Side-chain substitutions in a nanobody against ribosome-binding factor A

The target was ribosome-binding factor A from Shewanella loihica.

Target sequence: MAREFSRTRRIAQQLQQELAQVLQRDIKDPRIGMVTVNDVDVSRDLNYAKVYVTFFEEDKAVVEEKLAALEAAAGYVRSLVAGRMKLRVMPEIRFIYDASLIEGMRMSNLVSQVITKDKAKAAEHGREDEELDDTEQDDK

Starting nanobody, numbered sequentially along the chain: QLQLVESGGGLVQAGGSMRLSCAASGTIIGYTVGWHRQAPGKQRELVAKIAYGRTEYDDSVKGRFTISRDNTKNTVYLQMNSLKVEDTAVYYCAAWWVFRGGDDYWGQGTQVTVSS

Here is the predicted structure of the unmutated complex.
């Protein structure tokens, strides 16, 4: 073991594996649904771990509801993972939504669409990001 | 840039109650807000947190403390009842953005001292 970077990286990798198993197998809250653990970042003092998750949901309000439910379960998840890892000091678990995979899929879909055919009708893809538009082009 | 300011700390007799406030300089919508505490010689620990009306509590304070938020005032509260000497600590408010890419923010802390 070379230094603290190696230790925190190893703990983060182990946490990612254990969190993925716990979230898949042991969390039965239907409001949460399927959760993907993309990455774990452990603070250098080991006081907290940021757990980056994706729900594969494009509706922002649904994402926020799922994240809130997951955050409310973080203490329980922490206790389950602590039992599996046998750490003496278990970091506080903070769930952070990571939209990067969904944004990549959205961008890929936009590029593949032919603008002339289905732009007006099938355009519910436009952007689920509601704040982007100041398109004052909505005159009737 | 969000700024957090704690208030409401002080000296209280064991068995008493106290309400802490965490006033934010801007909207707290989209943030998880948590109260942490650090007793002398101990690590800082999460006491309670709130996101979108869902709450979580450390086992040591369940049933005694209540976290709540008022989005119109951008303020989060910690109502502390049945206080014990063991609750003596500096209490910190923290906020973290629920999406990747945001920053974390901390207040400066407010002292709570519970005397027997």
């Amino acid at each position: 073991m070379a230094r603290e970077f190696s230790r925190t990286r190893r703990i983060a990798q182990q946490l990612q594996q254990e969190l993925a198993q716990v979230l898949q197998r042991d969390i039965k809250d239907p409001r949460i649904g399927m959760v993907t653990v993309n990455d774990v970042d452990v603070s250098r003092d080991l006081n907290y771990a940021k757990v980056y998750v994706t729900f594969f949901e494009e509706d922002k309000a649904v994402v926020e509801e799922k994240l809130a439910a997951l955050e409310a379960a973080a203490g329980y998840v922490r206790s389950l993972v602590a039992g599996r890892m046998k750490l003496r000091v278990m970091p506080e678990i903070r769930f952070i939504y990571d939209a990067s995979l969904i944004e990549g899929m959205r961008m890929s879909n936009l590029v593949s669409q032919v603008i002339t055919k289905d732009k007006a009708k099938a355009a519910e893809h436009g952007r689920e990001d509601e704040e982007l538009d100041d398109t004052e082009q909505d005159d009737k | 840039q969000l700024q957090l300011v704690e208030s409401g700390g002080g000296l209280v007799q064991a068995g008493g109650s106290m309400r802490l406030s965490c006033a934010a300089s801007g909207t707290i919508i989209g943030y998880t807000v948590g109260w942490h505490r650090q007793a002398p010689g101990k690590q800082r620990e999460l006491v309670a947190k709130i996101a979108y009306g869902r709450t979580e509590y450390d086992d040591s304070v369940k049933g005694r403390f209540t976290i709540s938020r008022d989005n119109t005032k951008n303020t989060v509260y910690l109502q502390m009842n049945s206080l014990k000497v063991e609750d003596t600590a500096v209490y910190y408010c923290a906020a973290w953005w629920v999406f990747r890419g945001g920053d974390d923010y901390w207040g400066q802390g407010t002292q709570v001292t519970v005397s027997s």

All structures and effects described here came from computation, and none was measured by experiment.

Predicted binding to the target was reduced after Val98Arg. In the starting design, Val98 of the binder's CDR3 loop lay against target Leu67 and shared a backbone hydrogen bond with target Tyr97. The variant could not be placed reliably on the target, perhaps because a long, charged side chain suits this nonpolar contact poorly. The start remained the working design.

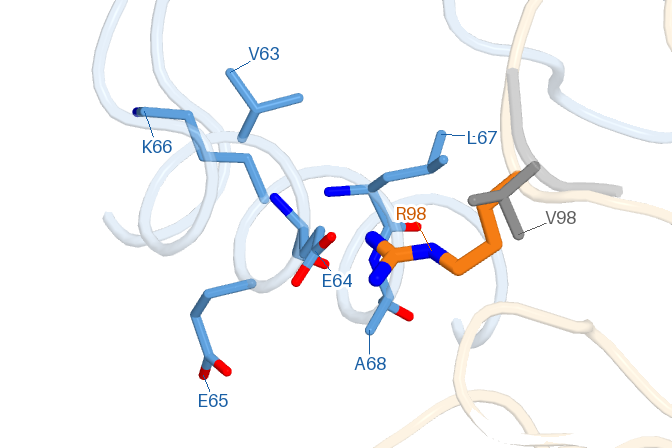
Val98Arg overlaid on the earlier pose, with the old side chain gray, the new one orange and target residues, including Glu64 and Leu67, blue. These views use one predicted model apiece and draw its polar contacts as dashes; the description keeps to bonds found in a majority of the models.

For the Trp96Arg/Asp104Glu variant, the computed result was a loss relative to the working design. Binder Trp96 had rested on target Arg94, while binder Asp104 formed salt bridges with target Lys50 and Arg94. No dependable pose emerged. An arginine beside Arg94 might be repelled, and the longer glutamate might misalign the bridges, but the two effects could not be separated.

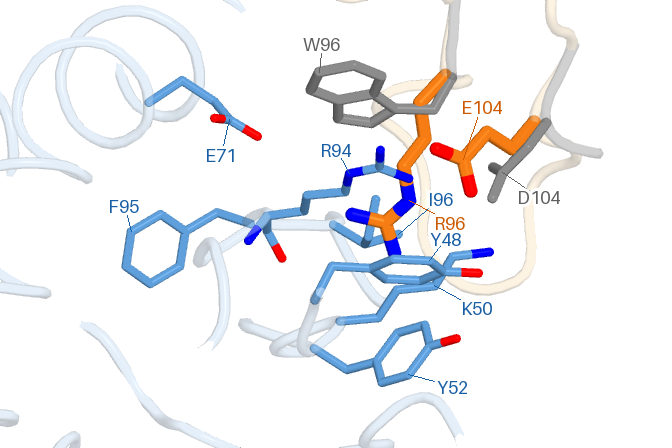
Trp96Arg/Asp104Glu overlaid on the earlier pose, near target Lys50, Glu71 and Arg94.

With Arg54Asp/Phe99Tyr, predicted affinity improved greatly. Arg54, in the binder's CDR2, had held a positive charge close to target Arg31. Aspartate turned that pairing into a salt bridge and still touched target Ala68. Binder Tyr99 kept the phenylalanine's contacts with target Lys60, Glu64 and Tyr97 and added a hydrogen bond to Glu64, as its hydroxyl allows. Binder Trp96 also gained a hydrogen bond to target Glu71. Both substitutions made chemical sense, though neither could be credited alone, and the pair was carried into the working design.

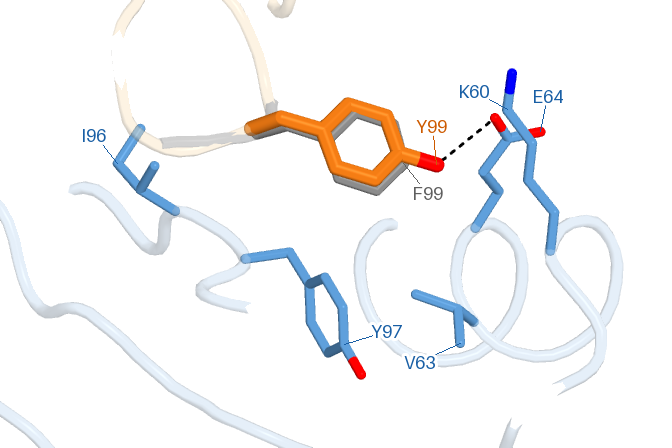
Phe99Tyr with target Lys60, Glu64 and Tyr97.

The binder bearing Trp97Met was predicted to fall far short of the working design, and its position on the target was uncertain. Binder Trp97 had only grazed target Ile96, so its contacts did not explain so large a loss. The ring may have supported the shape of CDR3 itself.

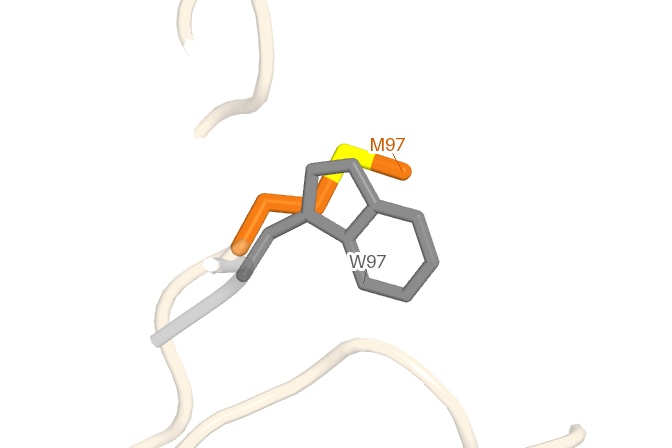
Trp97Met, with no target residue near enough to be drawn.

Once Trp96Leu was introduced, the binder was expected to hold the target more loosely. Leucine still lay against target Arg94, but its side chain has no donor for the hydrogen bond to target Glu71. The binder shifted, losing the hydrogen bond from its His36 to target Glu92 and the salt bridge from its Asp104 to target Lys50. New backbone hydrogen bonds, from binder Arg44 to target Tyr48 and binder Trp97 to target Arg94, apparently did not compensate.

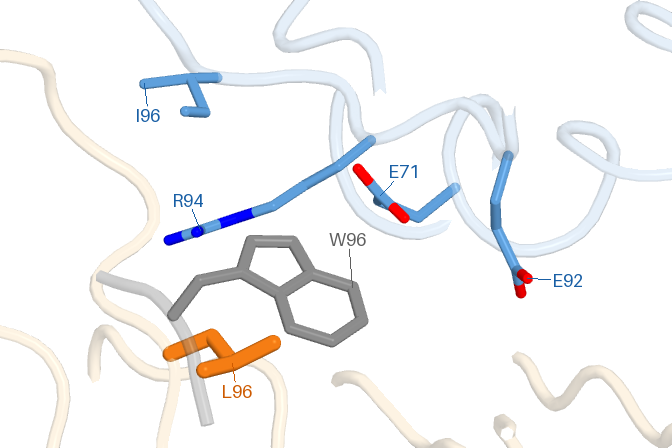
Trp96Leu with target Glu71, Glu92 and Arg94.

Modelled binding was sharply reduced after Lys49Asn. Binder Lys49 had engaged target Glu71 through packing, a salt bridge and a hydrogen bond to its backbone. The variant had no trustworthy pose. Asparagine is shorter and neutral, so it probably lacked the reach as well as the charge that this glutamate favored.

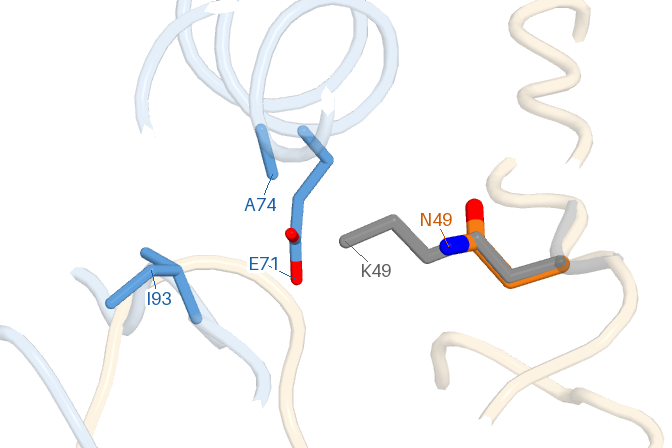
Lys49Asn overlaid on the earlier pose, near target Glu71, Ala74 and Ile93.

For Thr32Val/Asp54Leu, the prediction was a loss against the working design. Binder Val32 packed against target Glu71, which threonine had only brushed. Binder Leu54 touched target Ala68 and Ala72 but gave up the salt bridge to Arg31. Elsewhere, binder Gln43 gained a hydrogen bond to target Asn47, while binder Ala51 left target Ala68 and binder Trp96 lost its bond to Glu71. Trading polar partners for nonpolar contact seemed unfavorable, although either substitution could have been responsible.

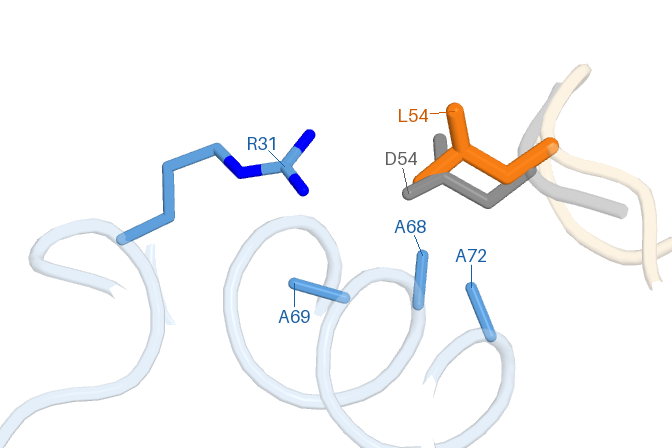
Asp54Leu with target Arg31, Ala68 and Ala72.

With Glu56Arg/Gly102Trp, computed affinity worsened greatly. Binder Glu56 had lain against target Ala72 and Ala74 and hydrogen-bonded to the backbone of Gly75, whereas binder Gly102 scarcely reached target Lys50. No convincing complex was obtained. Arginine's side chain cannot replace a carboxylate as a hydrogen-bond acceptor, and tryptophan might have crowded or strained the loop.

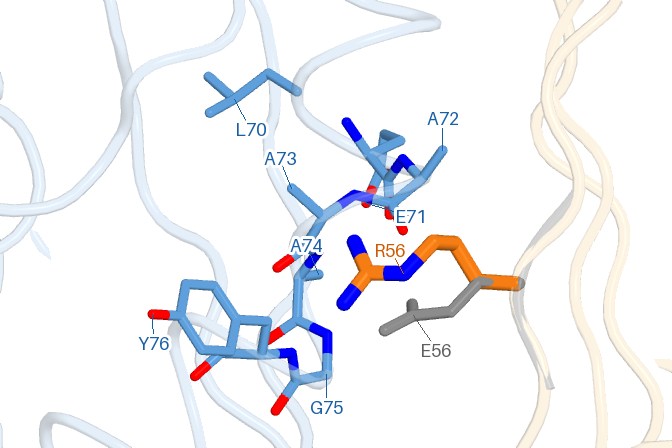
Glu56Arg overlaid on the earlier pose, near target Ala72, Ala74 and Gly75.

The binder bearing Glu56Asp outperformed the working design in the predictions. Aspartate retained the hydrogen bond to the backbone of target Gly75 and the contact with Ala72, but no longer packed against Ala74. These contacts alone did not explain the gain. Possibly the shorter acid made the same bond with less flexibility to give up. Asp56 joined Asp54 and Tyr99 in the working design.

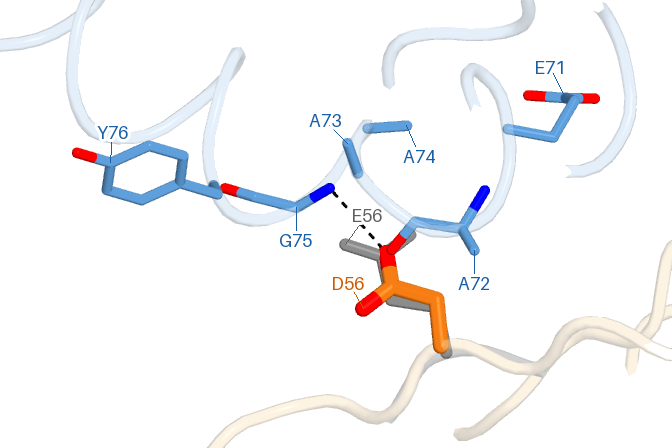
Glu56Asp with target Ala72, Ala74 and Gly75.

Once Lys49Leu/Arg100Val was introduced, the binder was expected to bind far more loosely. In the working design, Lys49 paired with target Glu71 and hydrogen-bonded to the backbones of Glu71 and Ile93. Binder Arg100 formed salt bridges with target Asp39 and Asp98, lay against target Tyr52 and shared a backbone hydrogen bond with target Tyr97. The variant could not be positioned with confidence, plausibly because two positive charges facing acidic partners had been removed together.

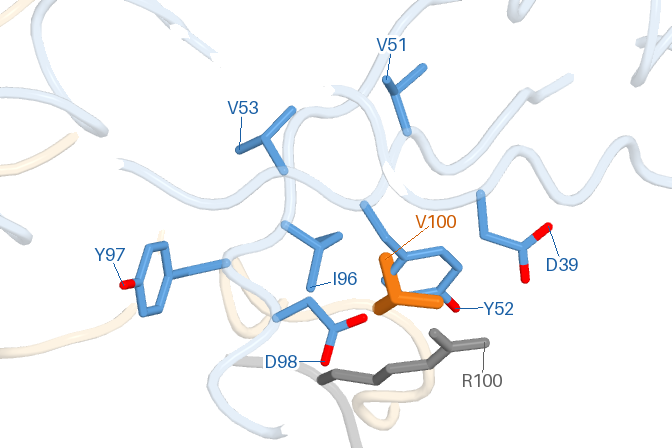
Arg100Val overlaid on the earlier pose, near target Asp39, Tyr52 and Asp98.

Predicted binding was greatly reduced after Val98Arg, this time made in the updated working design. Arginine preserved the contact with target Leu67 and the backbone bond to target Tyr97, and even added a salt bridge to target Glu64. However, the binder moved, and its own Tyr52 lost both a hydrogen bond to Glu64 and its contact with target Ala68. Accommodating the larger residue seemed to cost more than the new bridge returned.

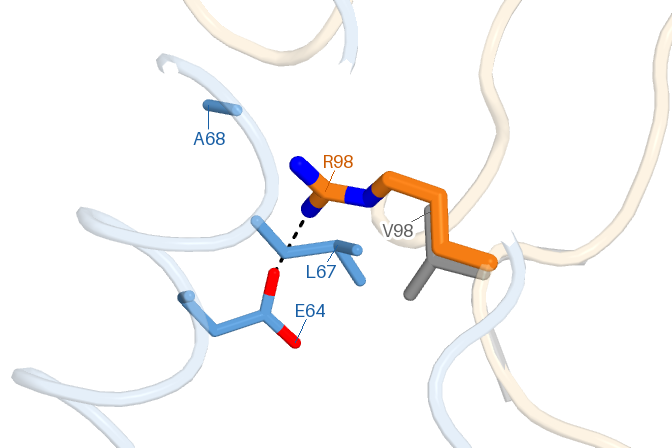
Val98Arg with target Glu64, Leu67 and Ala68.

For the Arg100Pro variant, the computed result was a large loss, with no reliable pose. Proline has no charge to offer target Asp39 and Asp98, the arginine's partners. It also lacks a backbone amide hydrogen and restricts the chain, which may have disturbed the backbone pairing with target Tyr97.

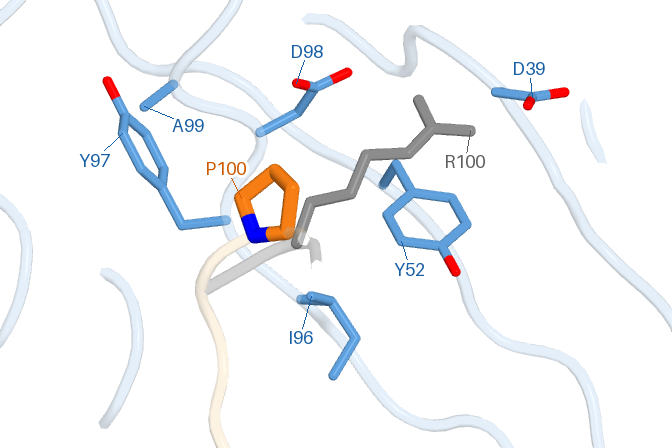
Arg100Pro overlaid on the earlier pose, near target Asp39, Tyr97 and Asp98.

With Asp56Ile/Arg100Leu, predicted affinity worsened severely, and the arrangement of the complex was left in doubt. Isoleucine's side chain could not reproduce the aspartate's hydrogen bond to target Gly75. Leucine, unlike proline, has an ordinary backbone, but it still offered no charge to target Asp39 and Asp98. Either omission might have accounted for the decline.

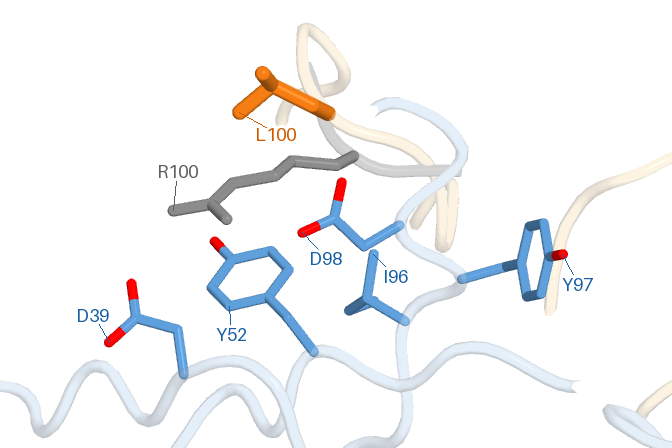
Arg100Leu overlaid on the earlier pose, near target Asp39, Tyr52 and Asp98.

The binder bearing Asp104Thr was computed to underperform the working design by a wide margin. No credible pose was found, but neutral threonine could not have kept the aspartate's salt bridges to target Lys50 and Arg94. Because this substitution came alone, it pointed to position 104 as important in itself, probably through its charge.

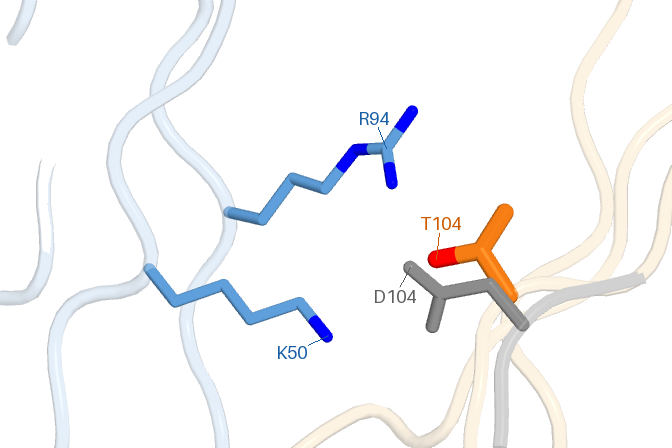
Asp104Thr overlaid on the earlier pose, near target Lys50 and Arg94.

Once Tyr99Ile was introduced, the modelled binder held the target much more loosely. Tyrosine had lain against target Lys60 and Tyr97 and hydrogen-bonded to Glu64, whereas isoleucine made only glancing contact with target Ile96 and Tyr97. The pose shifted, and binder Tyr52 also lost its bond to Glu64. A short, branched side chain apparently could not span the space that the ring had filled.

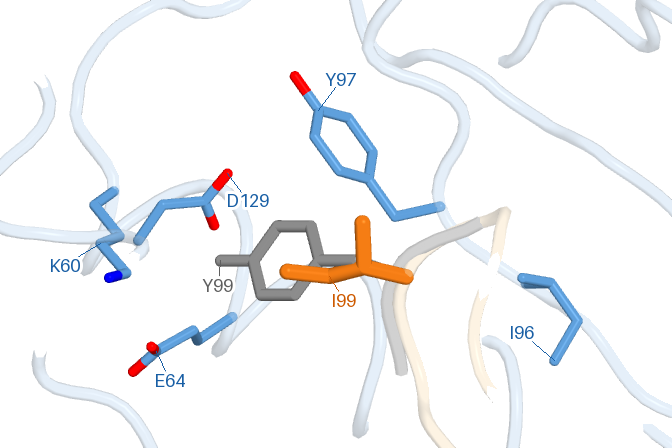
Tyr99Ile with target Lys60, Glu64, Ile96 and Tyr97.

Predicted binding fell steeply after Val98Trp/Arg100Tyr, and the variant found no well-defined position. Tryptophan may have been too bulky for the valine's place against target Leu67, while tyrosine could not replace the arginine's salt bridges to target Asp39 and Asp98. The share of each substitution remained unknown.

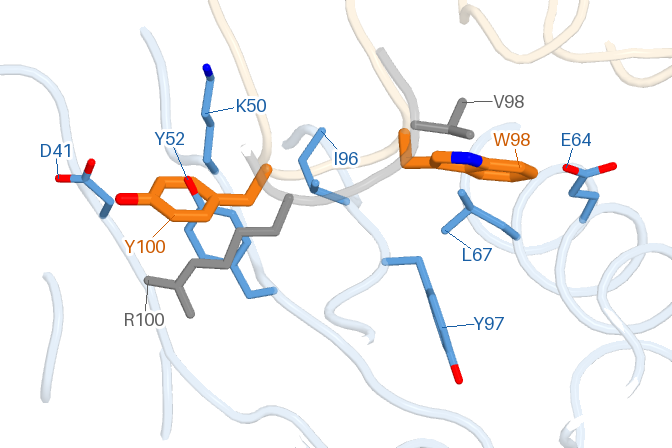
Val98Trp/Arg100Tyr overlaid on the earlier pose, near target Tyr52, Leu67 and Tyr97.

For Trp96Asn/Tyr99Phe, the prediction was a large loss relative to the working design, without a dependable structure. Asparagine removed the broad ring that had rested on target Arg94 and bonded to Glu71, and phenylalanine removed the hydroxyl available to target Glu64. Phenylalanine had been compatible with a bound pose in the starting design, which cast suspicion on position 96 without isolating it.

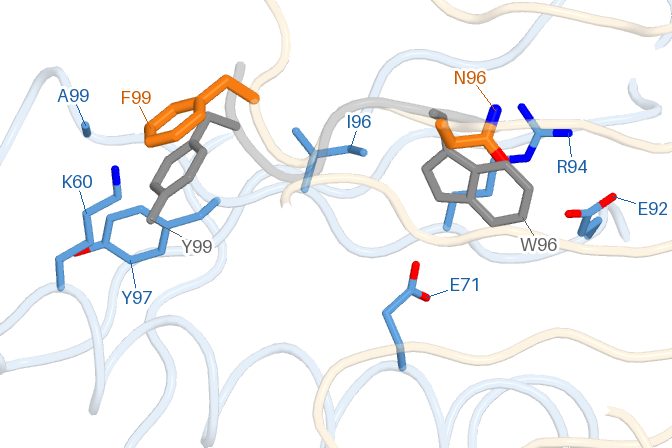
Trp96Asn/Tyr99Phe overlaid on the earlier pose, near target Lys60, Glu71, Arg94 and Tyr97.

The best design overall carried Arg54Asp/Glu56Asp/Phe99Tyr. It was predicted to bind far better than the start, and its interface was modelled with moderate confidence.

Final sequence: QLQLVESGGGLVQAGGSMRLSCAASGTIIGYTVGWHRQAPGKQRELVAKIAYGDTDYDDSVKGRFTISRDNTKNTVYLQMNSLKVEDTAVYYCAAWWVYRGGDDYWGQGTQVTVSS

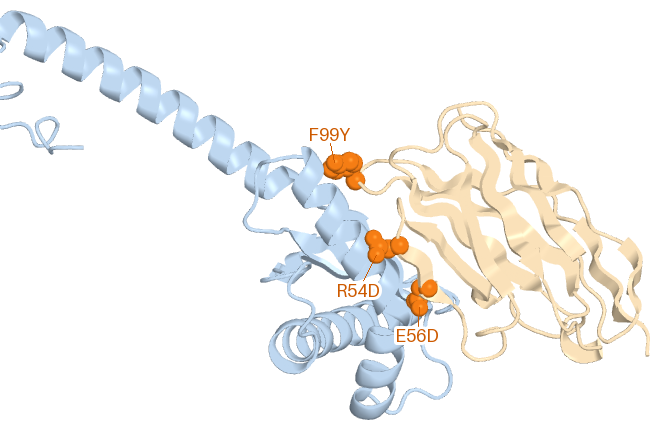
The whole final complex, with the target pale blue, the binder pale orange and the side chains that differ from the start as orange spheres.

Taken together, the predictions favored a binder that matched this target's charges locally. They preferred positive side chains at binder positions 49 and 100, with lysine facing target Glu71 and arginine facing target Asp39 and Asp98. They preferred aspartate at position 104, opposite target Lys50 and Arg94, and at position 54, opposite target Arg31, although the evidence for position 54 came only from paired substitutions. At position 56, beside the backbone of target Gly75, aspartate did better than the longer glutamate.

Around those charges, the predictions favored side chains of particular shapes in CDR3: tryptophan at 96 to reach both target Arg94 and Glu71, compact valine at 98 against target Leu67, and an aromatic ring at 99, where tyrosine could also bond to target Glu64. Binder Trp97 was worth keeping despite its minimal contact. The best design also preserved the backbone pairing of binder positions 98 and 100 with target Tyr97, along with hydrogen bonds from binder Tyr52 to target Glu64 and binder His36 to target Glu92. The changes to avoid, by these predictions, were neutralizing a paired charge, placing like charges together, replacing the CDR3 rings with smaller nonaromatic side chains and enlarging position 98, even when that added a salt bridge.